Mutating a minibinder against a Sphingobacteriaceae N-acetyltransferase

The starting design was an 80-residue minibinder set against an N-acetyltransferase from Sphingobacteriaceae.

Target sequence: MYAISLIETGHSGLFLAKTALETVGTLSFRISGPRRITVEGLTFQPGLVHRRIAHQLLDALHRYAYEADAFIHFQCPKAKAINDHQIAQELRGLALPASAVA

Starting binder: DKVFYITKAGLDAIKENPEEVLKDFLKEEIGDNSEESINTFARMLIDEFEARKAEAEAEGEDVDEENIIVEFRIRDYSNQ

In silico complex, binder last:
Amino acid sequence: MYAISLIETGHSGLFLAKTALETVGTLSFRISGPRRITVEGLTFQPGLVHRRIAHQLLDALHRYAYEADAFIHFQCPKAKAINDHQIAQELRGLALPASAVA
Amino acid sequence: DKVFYITKAGLDAIKENPEEVLKDFLKEEIGDNSEESINTFARMLIDEFEARKAEAEAEGEDVDEENIIVEFRIRDYSNQ
């Protein structure tokens, strides 16, 4: 479980996943229009398990987008691929939230 | 949440030497002053200044660059 910090300006943001000693991953985004967030980058410290780091960063992004009443667009193919894979796995392996269709 | 403000003079200093200006700040405030994080944050601030300038120009406002202030926030997002 990593600590998550957000640095944000009026038009961009950077999520950082951290241990007590170092940052192990980042997710960068831009406010690209009304109610639209565009993910621009996803980075990881070499040699770490990227899936767990990516999961926490993307979860934080989804919470941020929900609070902002915004949808997420991916300009970063790596981030999109990981996001889509996680969602597909969650749908296959877990019950949908009560607010989901079906 | 911590809110910070940067003037044009501060942004000019960041453009010239982002590591010198930002290294101690980022270590203190977010615990990370890697070259990658410094450069990413410098780009964020510079882009925000240009966005604020462009918005003012588009609206016909006074575009004295010395009056443009860039705001940023640092938030804890670990448990929401």

The binder's second strand and following loop paired with the target's backbone at I4, L6 and E8. Its third helix lay across target residues 7 to 14, while its second helix and the next loop reached target L16, K18 and T23.

All structures and outcomes here were computed, and none was measured. Each design mutated the current lead, initially the starting binder, and was compared with it. Residues are the binder's unless marked as the target's.

1. On this prediction, E36->S with I74->V would make binding no different. E36 lost a glancing contact with target T43, and the smaller V74 still brushed target L6 but no longer I7. Neither lost contact seemed important, and the lead stood.

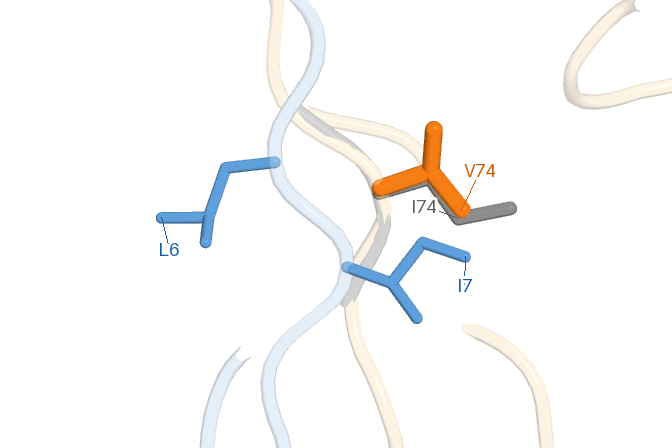
I74->V beside target L6 and I7, with the old side chain gray, the new one orange and target residues blue. The close-ups each come from a single predicted structure, whose polar contacts are dashed; only those that persist from model to model count as bonds in the text.

2. Predicted binding, given F41->Y, E48->Q and Y77->R, dropped sharply. F41 had rested on target I7, E48 had hydrogen-bonded to target T9, G10 and H11, and Y77 had nestled among target I4, L6, F15, A60, R63 and Y64. Arginine plausibly suited that largely hydrophobic pocket poorly, but the binder could not be placed reliably, leaving the cause open.

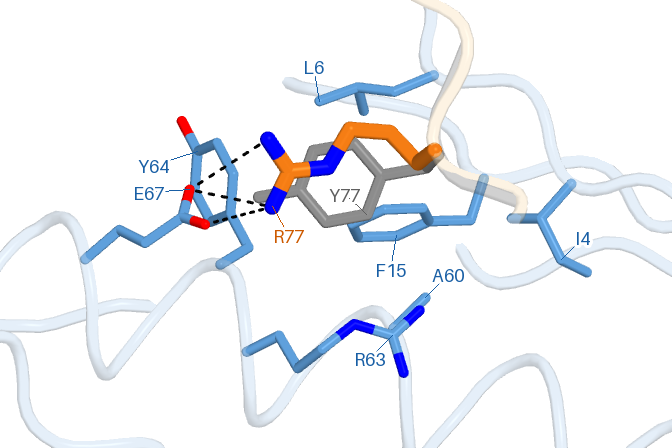
Y77->R with target I4, L6, F15, A60, R63, Y64 and E67.

3. The E48->K, E71->R variant greatly reduced modelled binding. Lysine kept a hydrogen bond to the target's T9 backbone but lost glutamate's bonds to target G10 and H11, and E55 also let go of that histidine. Position 71 remained peripheral, making the charge reversal at 48 the likelier cause.

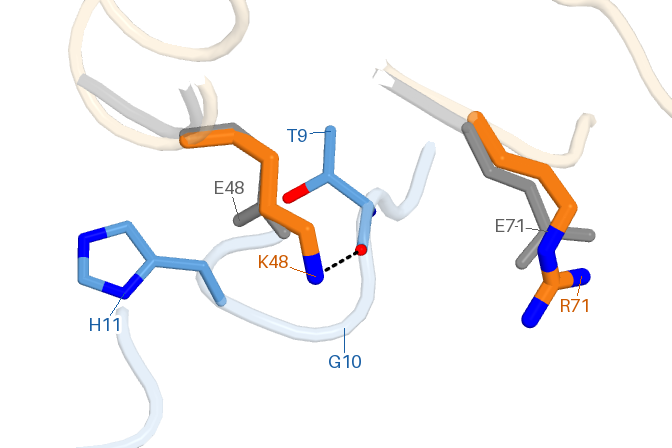
E48->K and E71->R near target T9, G10 and H11.

4. Together, L45->M, F72->K and R75->I were predicted to make binding much weaker. L45 and F72 had bordered target T9, while R75 had formed salt bridges with target E8 and E67, which isoleucine cannot do. No trustworthy complex emerged, so the loss could not be pinned on one mutation.

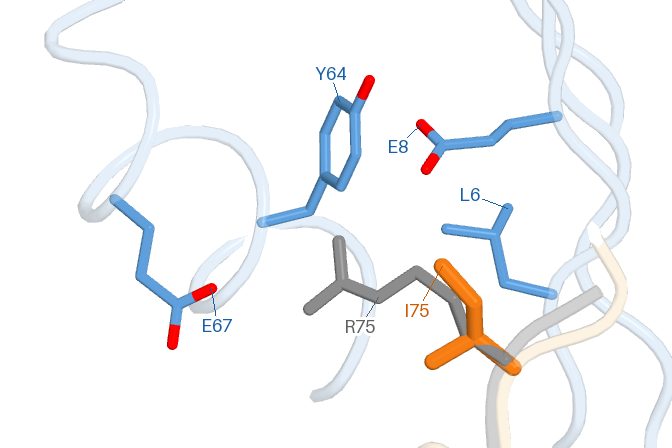
R75->I with target L6, E8, Y64 and E67.

5. With E36->A and A56->R, computed binding stayed level. Alanine, like serine earlier, gave up the faint contact with target T43, and position 56 had no lasting hold on the target before or after.

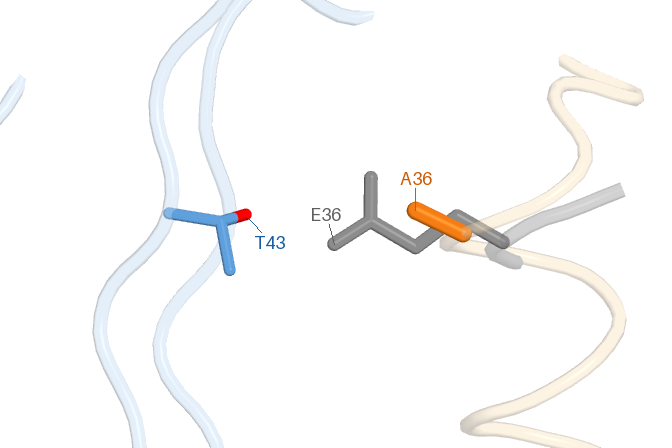
E36->A near target T43.

6. The M44->L, R73->Y variant cut predicted binding severely. Methionine had stretched across target S12, G13 and L14, whereas leucine met target T9 and G13. Y73 preserved the backbone pairing with target E8, but R75 lost its salt bridge to target E67. Branched leucine may have fitted worse than flexible methionine, though its effect was not isolated.

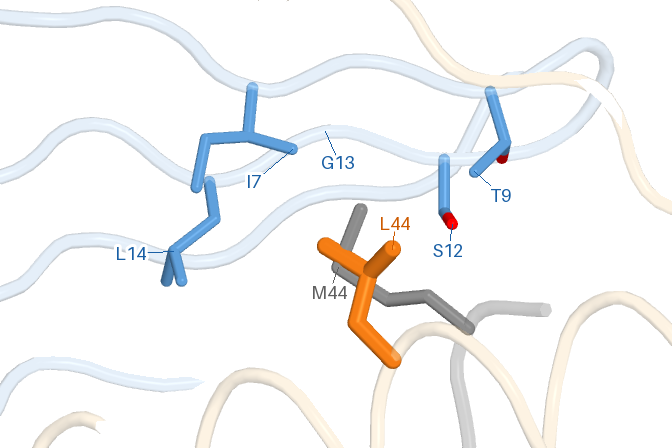
M44->L with target I7, T9, S12, G13 and L14.

7. By this calculation, E48->K with D76->N would leave binding far weaker. Lysine again lost the bonds to target G10 and H11, while position 76 still only skimmed target I4. A repeated collapse with a different partner mutation suggested that this loop needed glutamate, which accepts hydrogen bonds where lysine donates them.

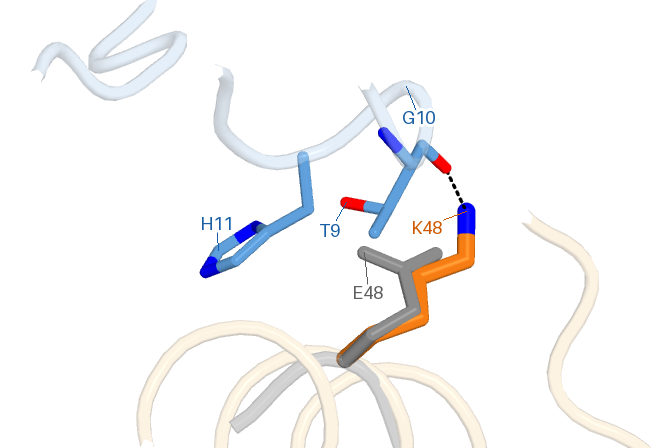
E48->K against target T9, G10 and H11.

8. Given L26->F and S37->A, predicted binding rose. The larger F26 pressed against target I7, which leucine had only grazed. A37 lightly met target L14, L16 and T26, a mostly nonpolar patch that may favor alanine, itself a good helix former. Either mutation could have helped, and both entered the current lead.

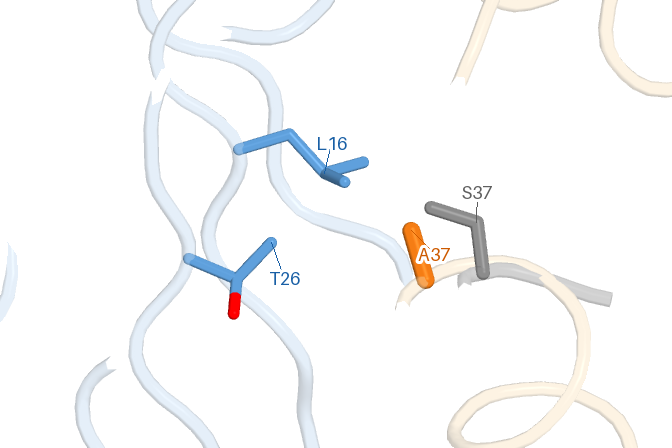
S37->A near target L16 and T26.

9. The E71->R, Y77->F variant did essentially nothing to modelled binding. Phenylalanine filled the same pocket without tyrosine's hydrogen bond to target E67, suggesting that the hydroxyl was dispensable. R71 stayed at the margin, and neither mutation was kept.

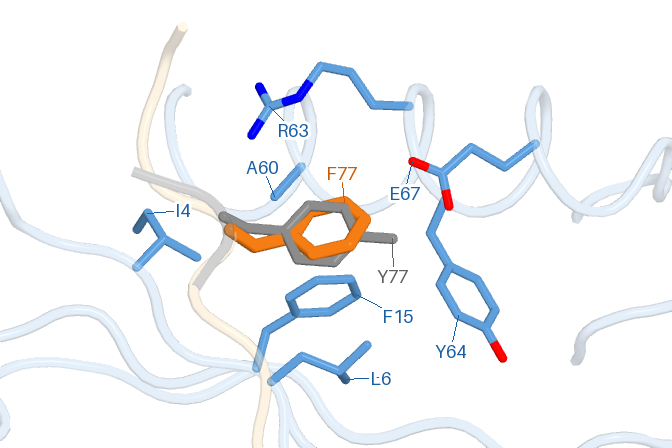
Y77->F with target I4, L6, F15, A60, R63, Y64 and E67.

10. On this prediction, F26->L, A51->I and Y77->F would make binding stronger. Isoleucine offered target H11 more nonpolar surface than alanine, and D32 gained a backbone bond to target L21. Restored L26 eased off target I7, while F77 kept the pocket filled. Since Y77->F had looked neutral, I51 was a plausible, unproven source of the gain. This became the current lead, retaining A37.

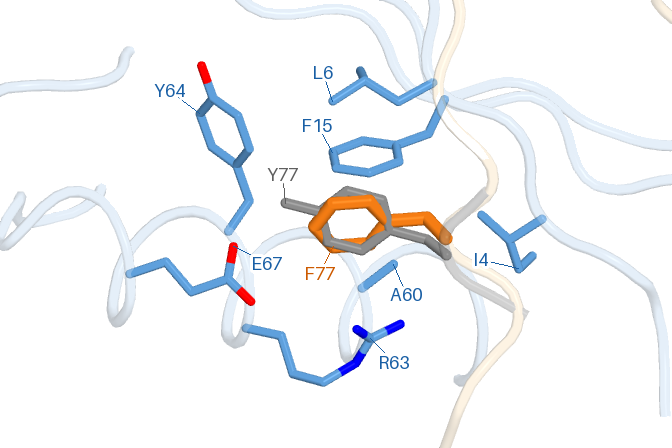
Y77->F in the pocket of target I4, L6, F15, A60, R63 and Y64, near E67.

11. Computed binding, given I30->L, I51->L and F77->H, fell. L30 added contacts with target I7 and L16 but lost a backbone bond to target K18, and L51 still touched target H11. The smaller, more polar H77 no longer packed against target R63 and Y64, which may explain part of the decline.

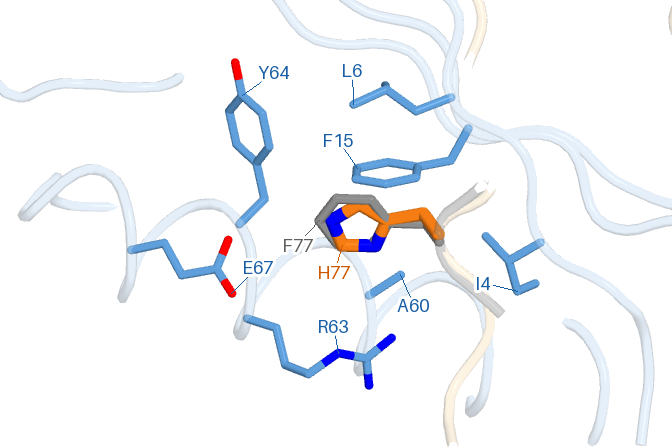
F77->H with target I4, L6, F15, A60, R63, Y64 and E67.

12. The E36->T, F77->I variant reduced predicted binding drastically. Isoleucine held target I4 and L6 but fell short of F15, A60, R63 and Y64. T36 loosened from target T43, and D32 lost its backbone bonds to target L21 and T23. As position 36 had tolerated earlier changes, the pocket probably needed a large ring and not just hydrophobicity.

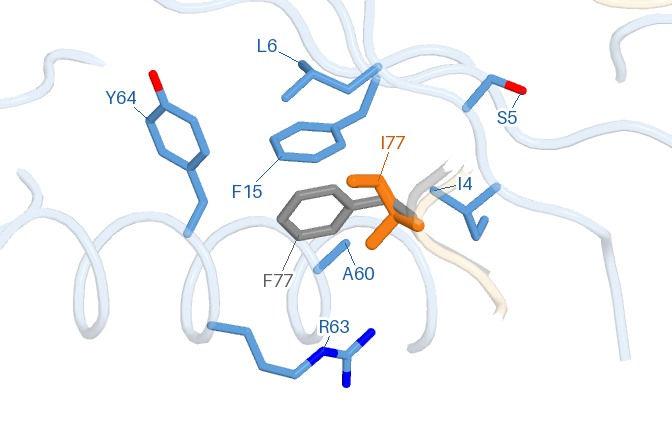
F77->I with target I4, S5, L6, F15, A60, R63 and Y64.

13. The mutations N33->M and N67->D were expected to make no real difference to binding. Methionine traded a hydrogen bond with target T23 for packing against target L16, perhaps an even exchange. Position 67 stayed off the interface, and the lead was unchanged.

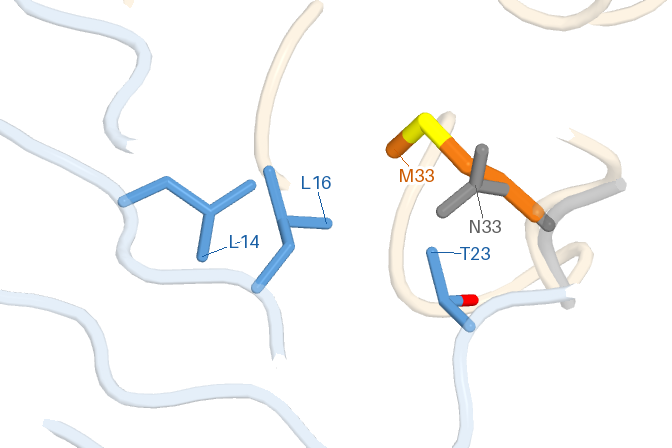
N33->M near target L14, L16 and T23.

14. Under I30->V, R52->L and I74->V, modelled binding held steady. V30 lost packing against target K18 but kept the backbone bond, which may have mattered more. Positions 52 and 74 had made only faint contacts. These mutations were set aside.

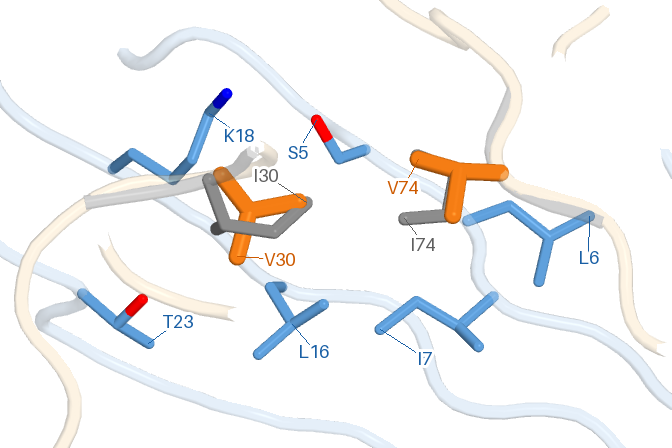
I30->V and I74->V with target S5, L6, I7, L16, K18 and T23.

15. The I14->S, N33->M, L45->M variant lowered predicted binding. M33 lost the bond to target T23, and D32 slipped from target L21 and E22, yet N33->M had been tolerated before. Position 14 lay off the interface and 45 only brushed target T9, so the contacts gave no clear cause. Serine might have disturbed the binder's own packing.

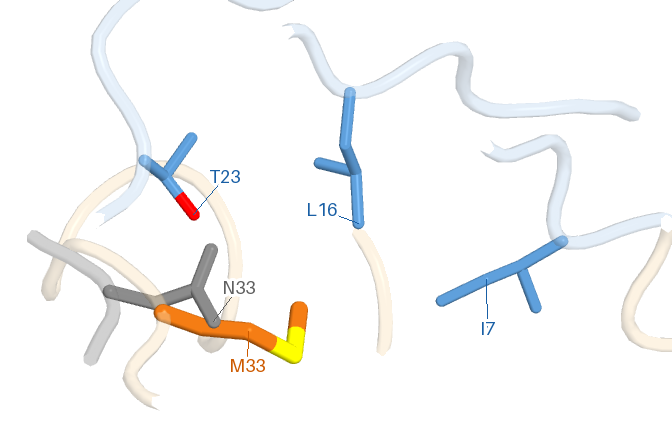
N33->M near target I7, L16 and T23.

16. As modelled, G31->Y with I51->T would make binding weaker. Tyrosine spread over target K18, A20, L21 and E22, but neighboring D32 lost its backbone bonds to target L21 and T23. Glycine's flexibility may have helped that pairing. T51 still met target H11, though with a smaller, more polar side chain that could also have cost something.

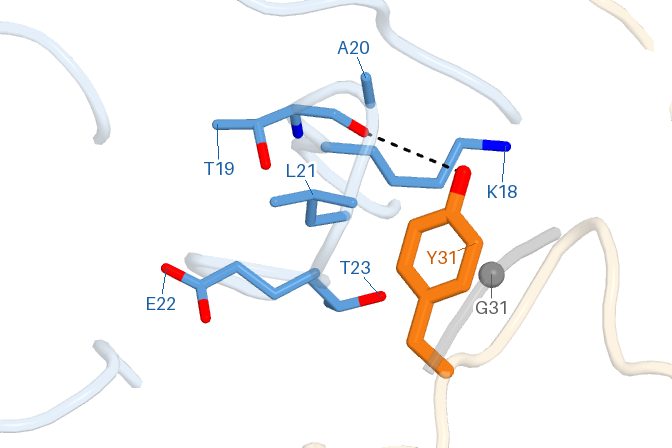
G31->Y along target K18 to T23.

17. Predicted binding, given E71->R and I74->V, stayed level. Both positions kept their light contacts, 71 with target E8 to G10 and 74 with target L6 and I7. The lead stood, and this tolerance of R71 further implicated E48->K in design 3.

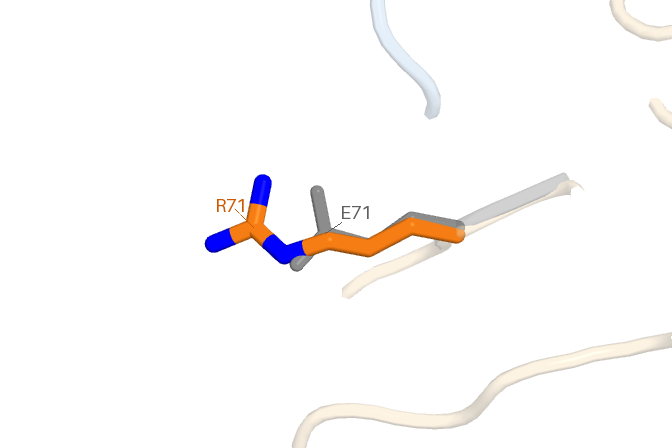
E71->R, with no target residue close enough to be drawn.

18. The K15->R, I46->L, E59->A variant left computed binding essentially unchanged. None of these positions touched the target consistently before or after, and the lead remained.

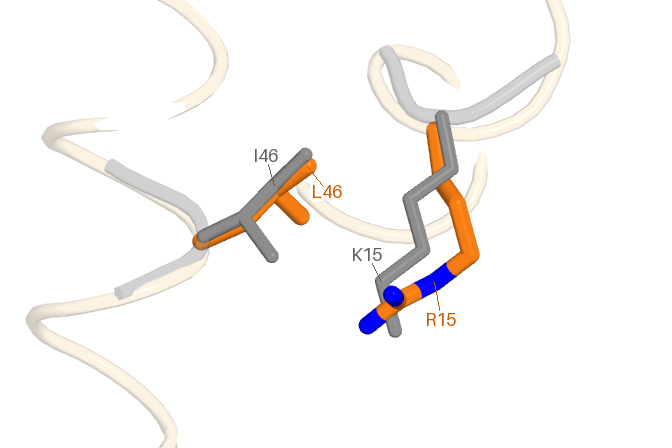
K15->R and I46->L, with no target residue near enough to show.

19. On this prediction, L45->K with E71->F would make binding much weaker. Lysine pressed on target T9, which leucine had just brushed, F71 stayed marginal, and D32 lost hold of target L21 and E22. A charge beside E48 may have been disruptive. Every design that replaced L45 fared worse, though always with other mutations.

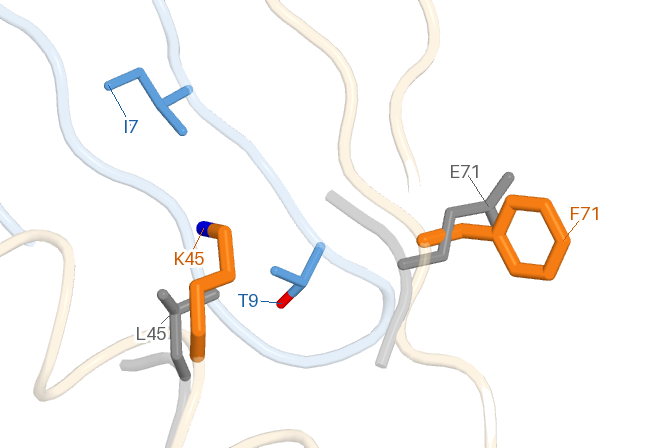
E71->F and L45->K near target I7 and T9.

The best design overall was design 10. It differed from the start by S37->A, A51->I and Y77->F, and was predicted to bind better, with a confidently modelled interface.

Final binder: DKVFYITKAGLDAIKENPEEVLKDFLKEEIGDNSEEAINTFARMLIDEFEIRKAEAEAEGEDVDEENIIVEFRIRDFSNQ

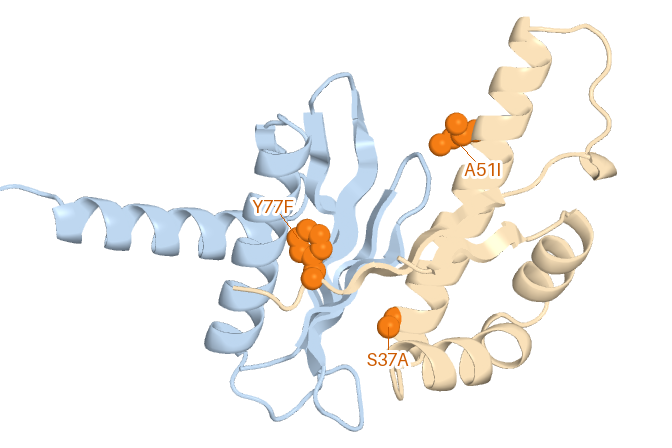
The final complex, with the target pale blue, the binder pale orange and side chains that differ from the start as orange spheres.

The predictions favored a binder that paired its backbone with target I4, L6 and E8 and placed a large aromatic ring, phenylalanine or tyrosine, at 77 in the pocket of target I4, L6, F15, A60, R63 and Y64. They also favored glutamate at 48, hydrogen-bonded to target T9 and H11. Support was less direct for arginine at 75 bridging target E8 and E67, methionine at 44 over target S12 to L14, phenylalanine at 41 on target I7, alanine at 37 and isoleucine at 51 against target H11.

Positions 36 and 74 tolerated smaller side chains, and 71 accepted arginine. The changes to avoid, on these predictions, were lysine at 48 and arginine, histidine or isoleucine at 77, and more tentatively replacing L45 or adding bulk at G31, where extra contacts came with lost backbone bonds.